# Fitting a nanobody to a greasy patch on alkyl hydroperoxide reductase

A surface made mostly of hydrocarbon poses an awkward chemical problem. Burying it is favorable, but greasy contacts have little directional preference, so a binder must find its orientation through shape and the few polar groups available. Our site, on a bacterial alkyl hydroperoxide reductase, is such a surface: a short loop flanked by helices.

Target sequence: MLNETLLRRTFRIAAVYNICWGAVMVLFPNLLFELFGLPPMNYPFVMSGLGMCIGLYGYGYWVVAGDLRRYPQLVILGFLGKTLGPIGWFWTVVTAGLPLRTMWTNVLNDFIWLPFFIAYFIWYRRQIHALSHAAQG

Starting nanobody: EVQLVESGGGLVQPGGSLRLSCVGSGRDLSLYMLGWYRQAPGQEPEFLARINLIGSAMYADSVKGRFTISRDLAKSTVYLQMDYLKPEDTAVYYCNAYDVFTDDDAWGQGTQVTVSS

This is the structural model for those sequences.
């Protein structure tokens, strides 16, 4: 399970997914609400800004895929985004009345990726221990 | 399914006050977004006020400062306090419960409010 090839492939796929989805959100900011049959947003440019941020995370994941050891902080940042994002969306469900079914976006964008981010942290911890051992010997 | 019954409507003079009640049965109201709407004859329904699952209230601009929504979960009741009523507030007032988890609405039968001298 903690295979470097698998982790590298995962972050490349995550990068492409985020860049493509981010671009769609930048260009078509009302699309998500339309897909759920919801009224258009008052300020669609906010969704375009979110799309830009999602795309920037995609760039970060592409960088991680290029060197799994160099930038663990980008993986930490992605993990925080994928955990705090669904919390914020759920808050919106209970405060603003968005249907719970809109959280399918969190399933596809966040939840299915989290096991791989956790696998990265386990793998990375083992890399640190290996370096510590080598430095001692 | 939640069932809603409104009460407290009636005839009131301009500048007067009225308190509407909406009693829910069948389910716990704490799991619903609770709201008040009104509809005058020949017009589209108008949103007035809503109280969300955490107890925060939101108001339409047309009634902000004059109407107050509240709830008493122990009594399974949502209220609409209407102050400084105007003739244009004359309408049938509806209680609404929205289930964010199933995306379903429940509506009361409505209560008539008439503001006239």
């Amino acid at each position: 399970m903690l295979n470097e090839t698998l982790l590298r492939r995962t972050f490349r796929i995550a990068a492409v997914y985020n860049i493509c989805w981010g671009a769609v959100m930048v260009l078509f900011p009302n699309l998500l609400f339309e897909l759920f049959g919801l009224p258009p947003m008052n300020y669609p440019f906010v969704m375009s800004g979110l799309g830009m941020c999602i795309g920037l995370y995609g760039y970060g994941y592409w960088v991680v895929a290029g060197d799994l050891r160099r930038y663990p902080q980008l993986v930490i940042l992605g993990f925080l985004g994928k955990t705090l994002g669904p919390i914020g969306w759920f808050w919106t469900v209970v405060t603003a009345g968005l249907p719970l079914r809109t959280m399918w976006t969190n399933v596809l964008n966040d939840f299915i990726w989290l096991p791989f981010f956790i696998a990265y942290f386990i793998w990375y911890r083992r890399q640190i221990h290996a370096l510590s051992h080598a430095a001692q010997g | 399914e939640v069932q809603l019954v409104e009460s407290g409507g009636g005839l009131v003079q301009p500048g007067g006050s009225l308190r509407l009640s909406c009693v829910g049965s069948g389910r716990d109201l704490s799991l619903y977004m609770l709201g008040w709407y009104r509809q005058a004859p020949g017009q589209e329904p108008e949103f007035l006020a809503r109280i969300n699952l955490i107890g925060s209230a939101m108001y339409a601009d047309s009634v902000k400062g004059r109407f107050t929504i509240s709830r008493d979960l122990a009594k399974s009741t949502v209220y609409l306090q209407m102050d400084y009523l105007k003739p244009e507030d004359t309408a049938v007032y509806y209680c609404n419960a929205y289930d964010v988890f199933t995306d379903d609405d429940a509506w009361g039968q409505g209560t008539q409010v008439t503001v006239s001298s």

Every structure and binding effect here is a computed estimate, and none has been measured. Numbering runs sequentially along each chain and follows no antibody scheme.

The site spans target residues Phe90 to Arg101, with the loop at Gly97 to Pro99. The nanobody meets it with its three binding loops, CDR1, CDR2 and CDR3. Each trial makes substitutions in the best design so far and is judged against it.

## Around the target's loop

After p.Met33Leu and p.Ser56Gly, does the nanobody bind more or less avidly?

Result: Far less avidly, the prediction says. Binder Met33 rests against target Ala96 and Gly97, while binder Ser56 has no steady partner. The variant cannot be placed reliably. Branched leucine may fit poorly, or glycine may loosen CDR2.

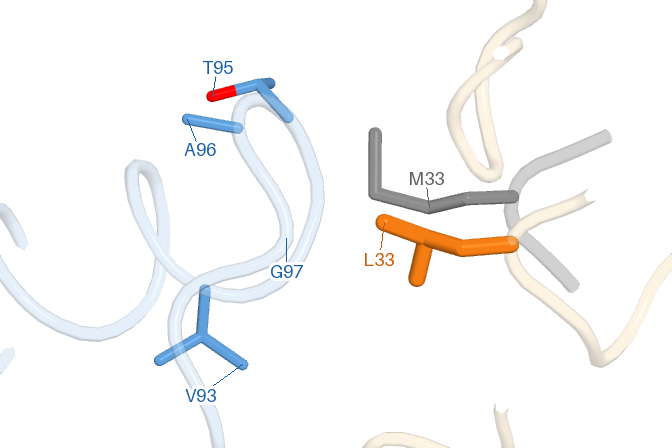
The p.Met33Leu substitution near target Val93 and Thr95 to Gly97, with the old side chain gray, the new one orange and target residues blue. The close-ups each come from a single predicted structure, whose polar contacts are dashed; some don't hold up in repeat predictions, and the text doesn't count them.

Suppose p.Tyr98Phe and p.Asp103Asn are introduced. What happens to binding?

Result: It probably weakens greatly. Binder Tyr98 touches target Gly97, and binder Asp103 lies against target Pro99 while forming a salt bridge with Arg101. The variant lacks both a hydroxyl and a negative charge, and either loss could explain why its position becomes uncertain.

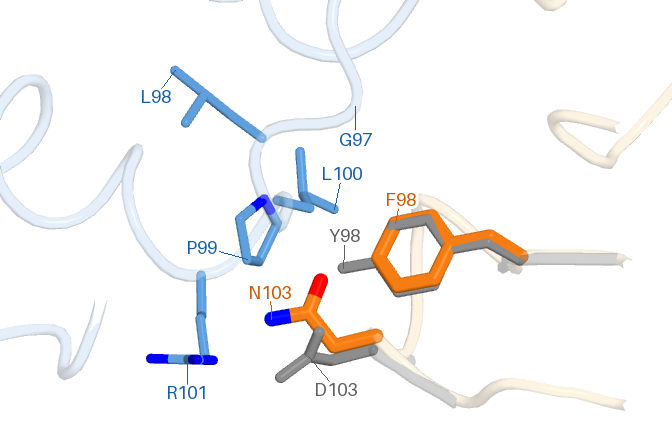
The p.Tyr98Phe and p.Asp103Asn substitutions, overlaid on the earlier pose beside target Gly97 to Arg101.

What's the call on p.Leu53Asp with p.Tyr98Phe: keep, cut, or indifferent?

Result: Cut; predicted binding worsens sharply. Binder Leu53 meets target Val94 through packing and a backbone hydrogen bond, and no dependable complex emerges after the change. Burying a carboxylate against valine is plausibly costly, though binder Tyr98 also loses its hydroxyl again.

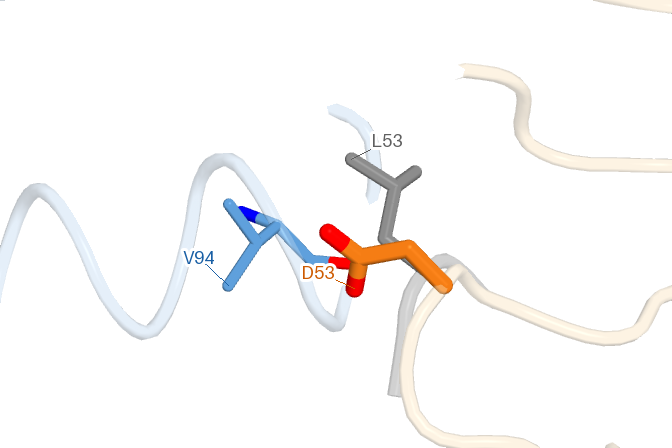
The p.Leu53Asp substitution, overlaid on the earlier pose beside target Val94.

Would p.Met33Phe with p.Asp103Glu be a step backward?

Result: No, a predicted step forward, and both carry on into the best design so far. Binder Phe33 retains target Ala96 and Gly97 and adds Val94 and Thr95. Binder Glu103 preserves the salt bridge and the contact with target Pro99, and now also nestles against Arg101. A broad ring and a longer acid seem to cover more surface, but their contributions cannot be separated.

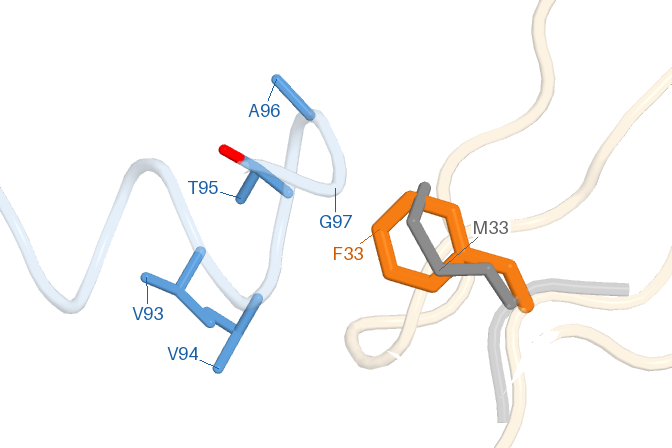
The p.Met33Phe substitution beside target Val93 to Gly97.

## CDR2, CDR3 and their surroundings

After p.Leu53Tyr and p.Val100Leu, is binding more or less avid?

Result: Much less avid, by prediction. Binder Leu53 sits against target Val94, and binder Val100 against target Val93 and Gly97. Both replacements are larger, so crowding may be why the variant finds no convincing fit.

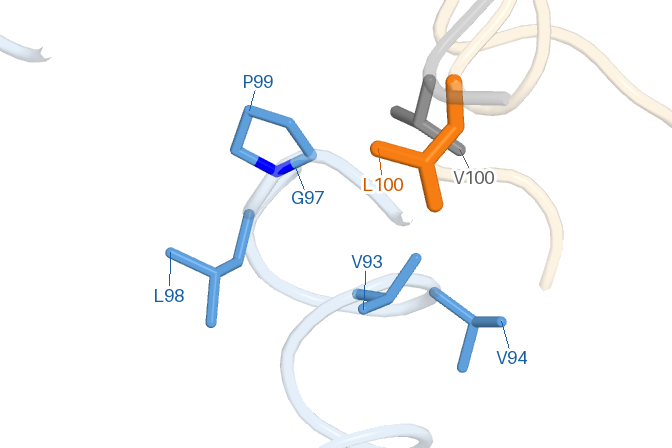
The p.Val100Leu substitution, overlaid on the earlier pose near target Val93, Val94 and Gly97 to Pro99.

Suppose we introduce p.Met58Leu and p.Asp99Ser. How does binding respond?

Result: It is predicted to improve, so both stay. Neither position steadily touches the target before or after, although binder Val100 gains a contact with target Leu98. Direct contacts at the substituted positions do not explain the gain; a subtle change in loop shape might.

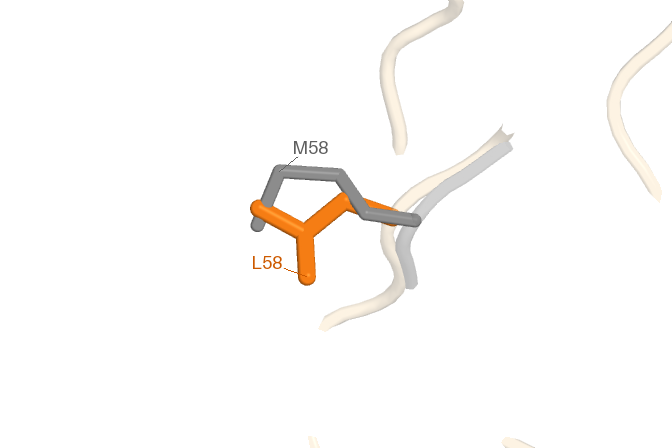
The p.Met58Leu substitution, with no target residue close enough to draw.

Keep, cut, or indifferent: p.Phe33Ile with p.Asn52Trp?

Result: Cut; modelled binding falls steeply. Binder Phe33 covers target Val94 to Gly97, while binder Asn52 touches target Thr95 and hydrogen-bonds to its backbone. The variant has no trustworthy placement. Losing the flat ring could be responsible, as could forcing tryptophan into a small polar residue's place.

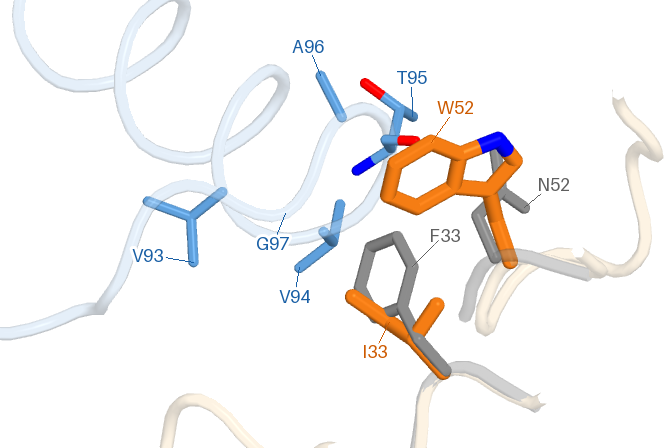
The p.Phe33Ile and p.Asn52Trp substitutions, overlaid on the earlier pose beside target Val93 to Gly97.

## Where CDR3 meets the target

Would p.Glu103Trp set this binder back?

Result: Yes, predicted binding worsens greatly. Binder Glu103 contacts target Pro99 and pairs with the positive charge of Arg101. With tryptophan there, the binding arrangement is unresolved. This lone substitution suggests that the position needs its charge, cannot accommodate a bulky ring, or both.

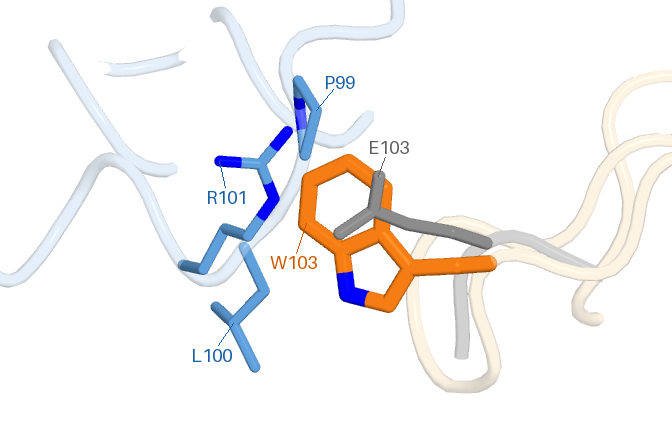
The p.Glu103Trp substitution, overlaid on the earlier pose near target Pro99, Leu100 and Arg101.

With p.Leu53Phe and p.Val100Tyr, does the nanobody hold on more or less avidly?

Result: Far less avidly, according to the computation. Binder Val100 tucks against target Val93, Gly97 and Leu98 and shares a backbone hydrogen bond with target Leu100. Binder Leu53 makes a similar bond with target Val94. The variant settles into no clear position, perhaps because the rings hold those backbones apart.

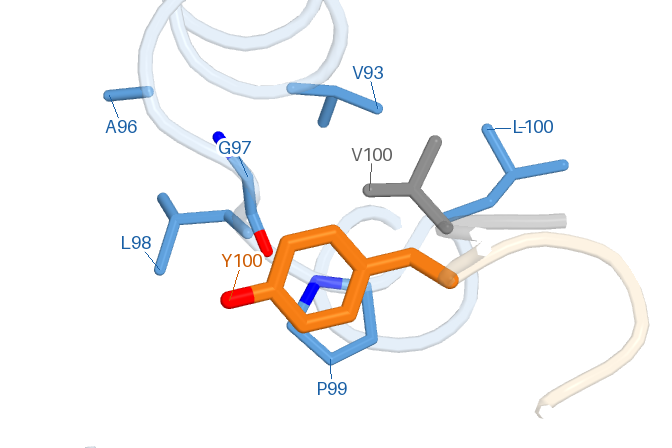
The p.Val100Tyr substitution, overlaid on the earlier pose near target Val93 and Ala96 to Leu100.

Suppose p.Tyr98Val and p.Phe101Val go in together. What happens?

Result: Binding is expected to weaken considerably. Binder Tyr98, which by now only grazes target Gly97 and Pro99, gives way to a valine with no lasting contact. Binder Phe101 leans on target Leu100, which its replacement scarcely reaches. Binder Val100 also loses target Leu98. The valines appear too short to stand in for the rings, though either could account for most of the loss.

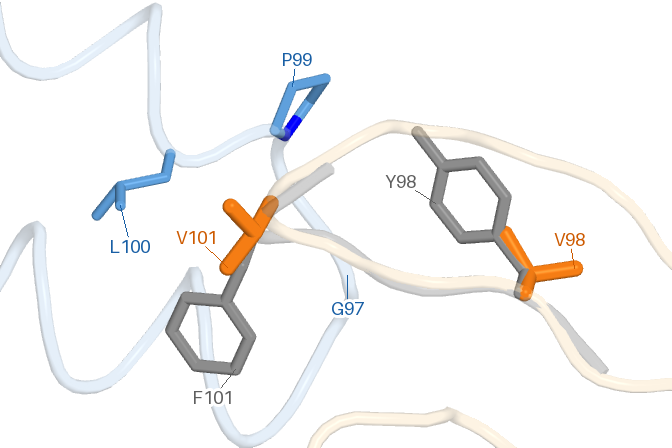
The p.Tyr98Val and p.Phe101Val substitutions near target Gly97, Pro99 and Leu100.

What's the verdict on p.Val100Trp: keep, cut, or indifferent?

Result: Cut; computed binding is far worse. Binder Val100 fits closely against target Val93, Gly97 and Leu98, whereas the tryptophan variant yields no reliable complex. Nothing else changes, so this is more direct evidence that room at this position is limited.

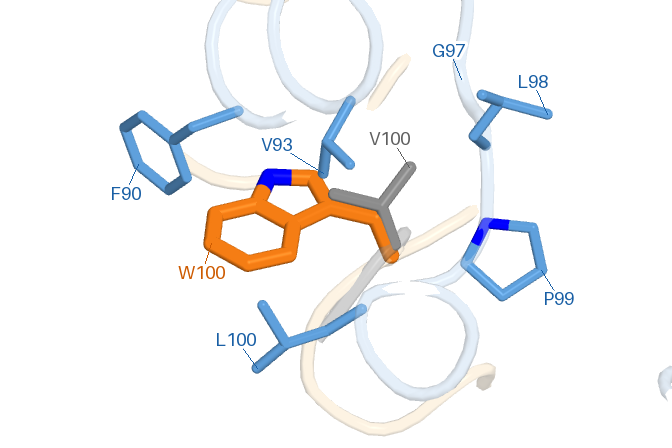
The p.Val100Trp substitution among target Phe90, Val93 and Gly97 to Leu100.

## Along the target helix, from Phe90 to Ala96

Would p.Ile54Leu be a step backward?

Result: No, the prediction is more like standing still, and Ile54 stays. Binder Ile54 contacts target Trp91 and Thr95; leucine keeps both and adds Val94. Similar size and greasiness apparently do the same job, and the added contact brings no evident benefit.

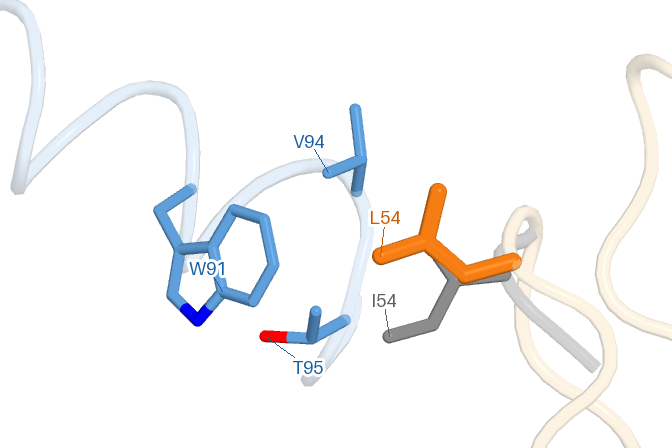
The p.Ile54Leu substitution beside target Trp91, Val94 and Thr95.

After p.Val100Pro, does the nanobody bind more or less avidly?

Result: More avidly, as modelled, and proline joins the best design so far. Binder Pro100 gives up target Leu98 but keeps Val93, Gly97 and the backbone hydrogen bond with target Leu100. Proline has no backbone NH, but its carbonyl can still accept such a bond.

Nearby, binder Tyr98 now presses against target Gly97 and hydrogen-bonds to its backbone, and binder Phe101 reaches target Phe90. Proline's ring restricts backbone rotation, so it may hold CDR3 in a shape that presents these neighbors better.

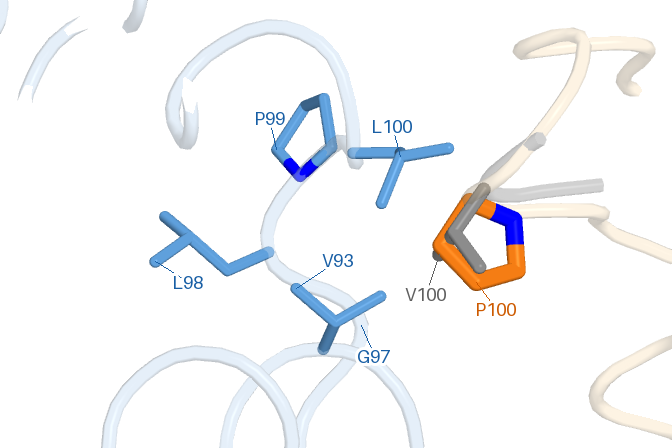
The p.Val100Pro substitution beside target Val93 and Gly97 to Leu100.

Suppose the binder takes p.Ile54Tyr and p.Phe101Val. What becomes of binding?

Result: It is predicted to weaken. Binder Tyr54 keeps target Trp91 but loses Thr95, and binder Val101 keeps target Leu100 but loses Phe90. Each gives up part of the helix surface, so either may contribute.

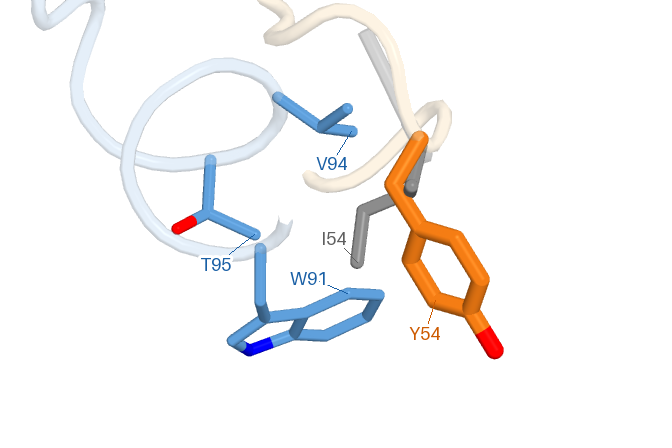
The p.Ile54Tyr substitution beside target Trp91, Val94 and Thr95.

Your call on p.Leu53Lys: keep, cut, or indifferent?

Result: Cut; predicted binding drops a long way. Binder Lys53 preserves both the packing and the backbone hydrogen bond with target Val94, and binder Phe101 even gains target Val93. The contacts do not explain the loss. One possibility is the cost of drawing a charged group partly out of water beside a nonpolar surface.

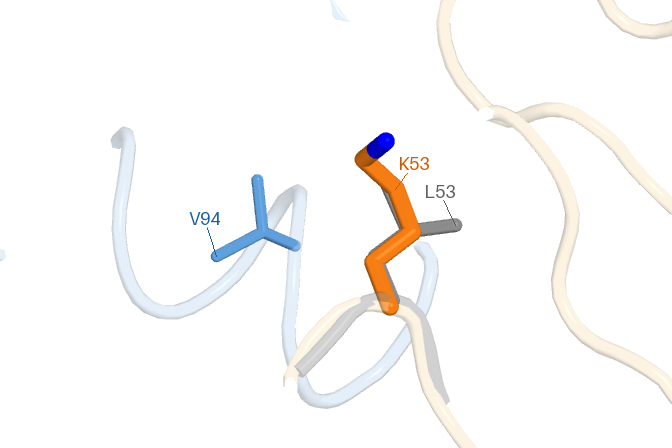
The p.Leu53Lys substitution beside target Val94.

Would p.Pro100Ile move the design backward?

Result: Yes, modelled binding becomes far worse. Isoleucine retains proline's contacts with target Val93, Gly97 and Leu100. However, binder Tyr98 loses its packing and hydrogen bond with target Gly97, and binder Phe101 loses target Phe90. The contacts that arrive with proline leave with it, supporting the idea that it organizes the loop.

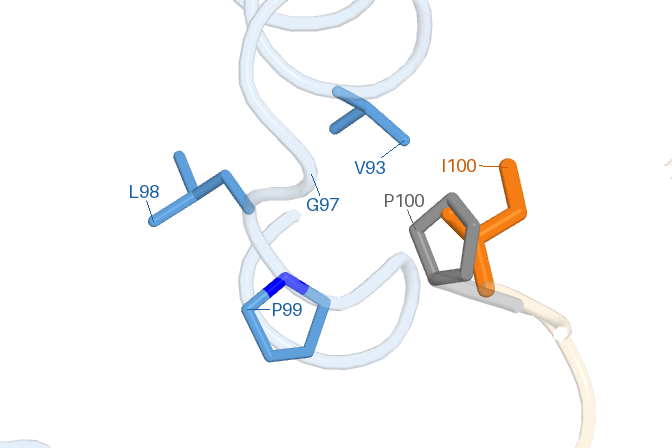
The p.Pro100Ile substitution beside target Val93 and Gly97 to Pro99.

## What this surface wants from a binder

The best design overall combines p.Met33Phe, p.Met58Leu, p.Asp99Ser, p.Val100Pro and p.Asp103Glu. Its interface is confidently modelled, and its predicted binding is far better than that of the starting nanobody.

Final sequence: EVQLVESGGGLVQPGGSLRLSCVGSGRDLSLYFLGWYRQAPGQEPEFLARINLIGSALYADSVKGRFTISRDLAKSTVYLQMDYLKPEDTAVYYCNAYSPFTEDDAWGQGTQVTVSS

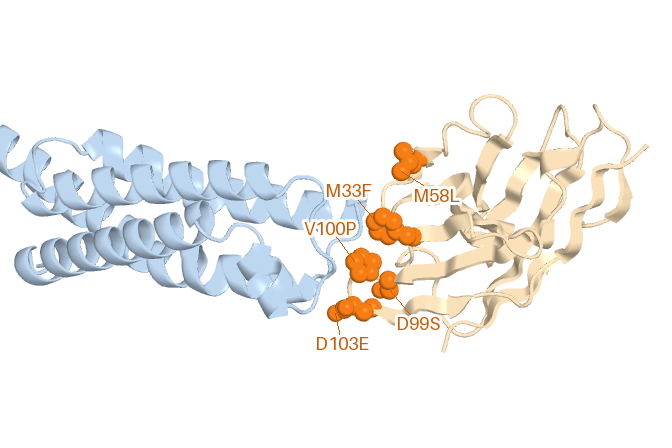
The whole final complex, with the target pale blue, the binder pale orange and side chains that differ from the start as orange spheres.

The predictions favor close nonpolar packing, oriented by hydrogen bonds to the target's backbone and by a salt bridge. In CDR1, that means broad Phe33 across target Val94 to Gly97. In CDR2, it means small, polar Asn52 at target Thr95, Leu53 at target Val94, and isoleucine or leucine at position 54 against target Trp91.

In CDR3, they favor compact, rigid Pro100, with Tyr98 reaching target Gly97 and Phe101 spanning target Phe90 and Leu100. An acid at binder position 103 pairs with target Arg101. Of the retained substitutions, only proline shows its benefit in isolation; the others arrive in pairs.

The clearest things to avoid in the binder, by these predictions, are lysine at 53, tryptophan at 100 or 103, and trading Pro100 for isoleucine. Paired trials also caution against an acid or an aromatic ring at 53, branched side chains at 33, and shrinking the rings at 98 and 101.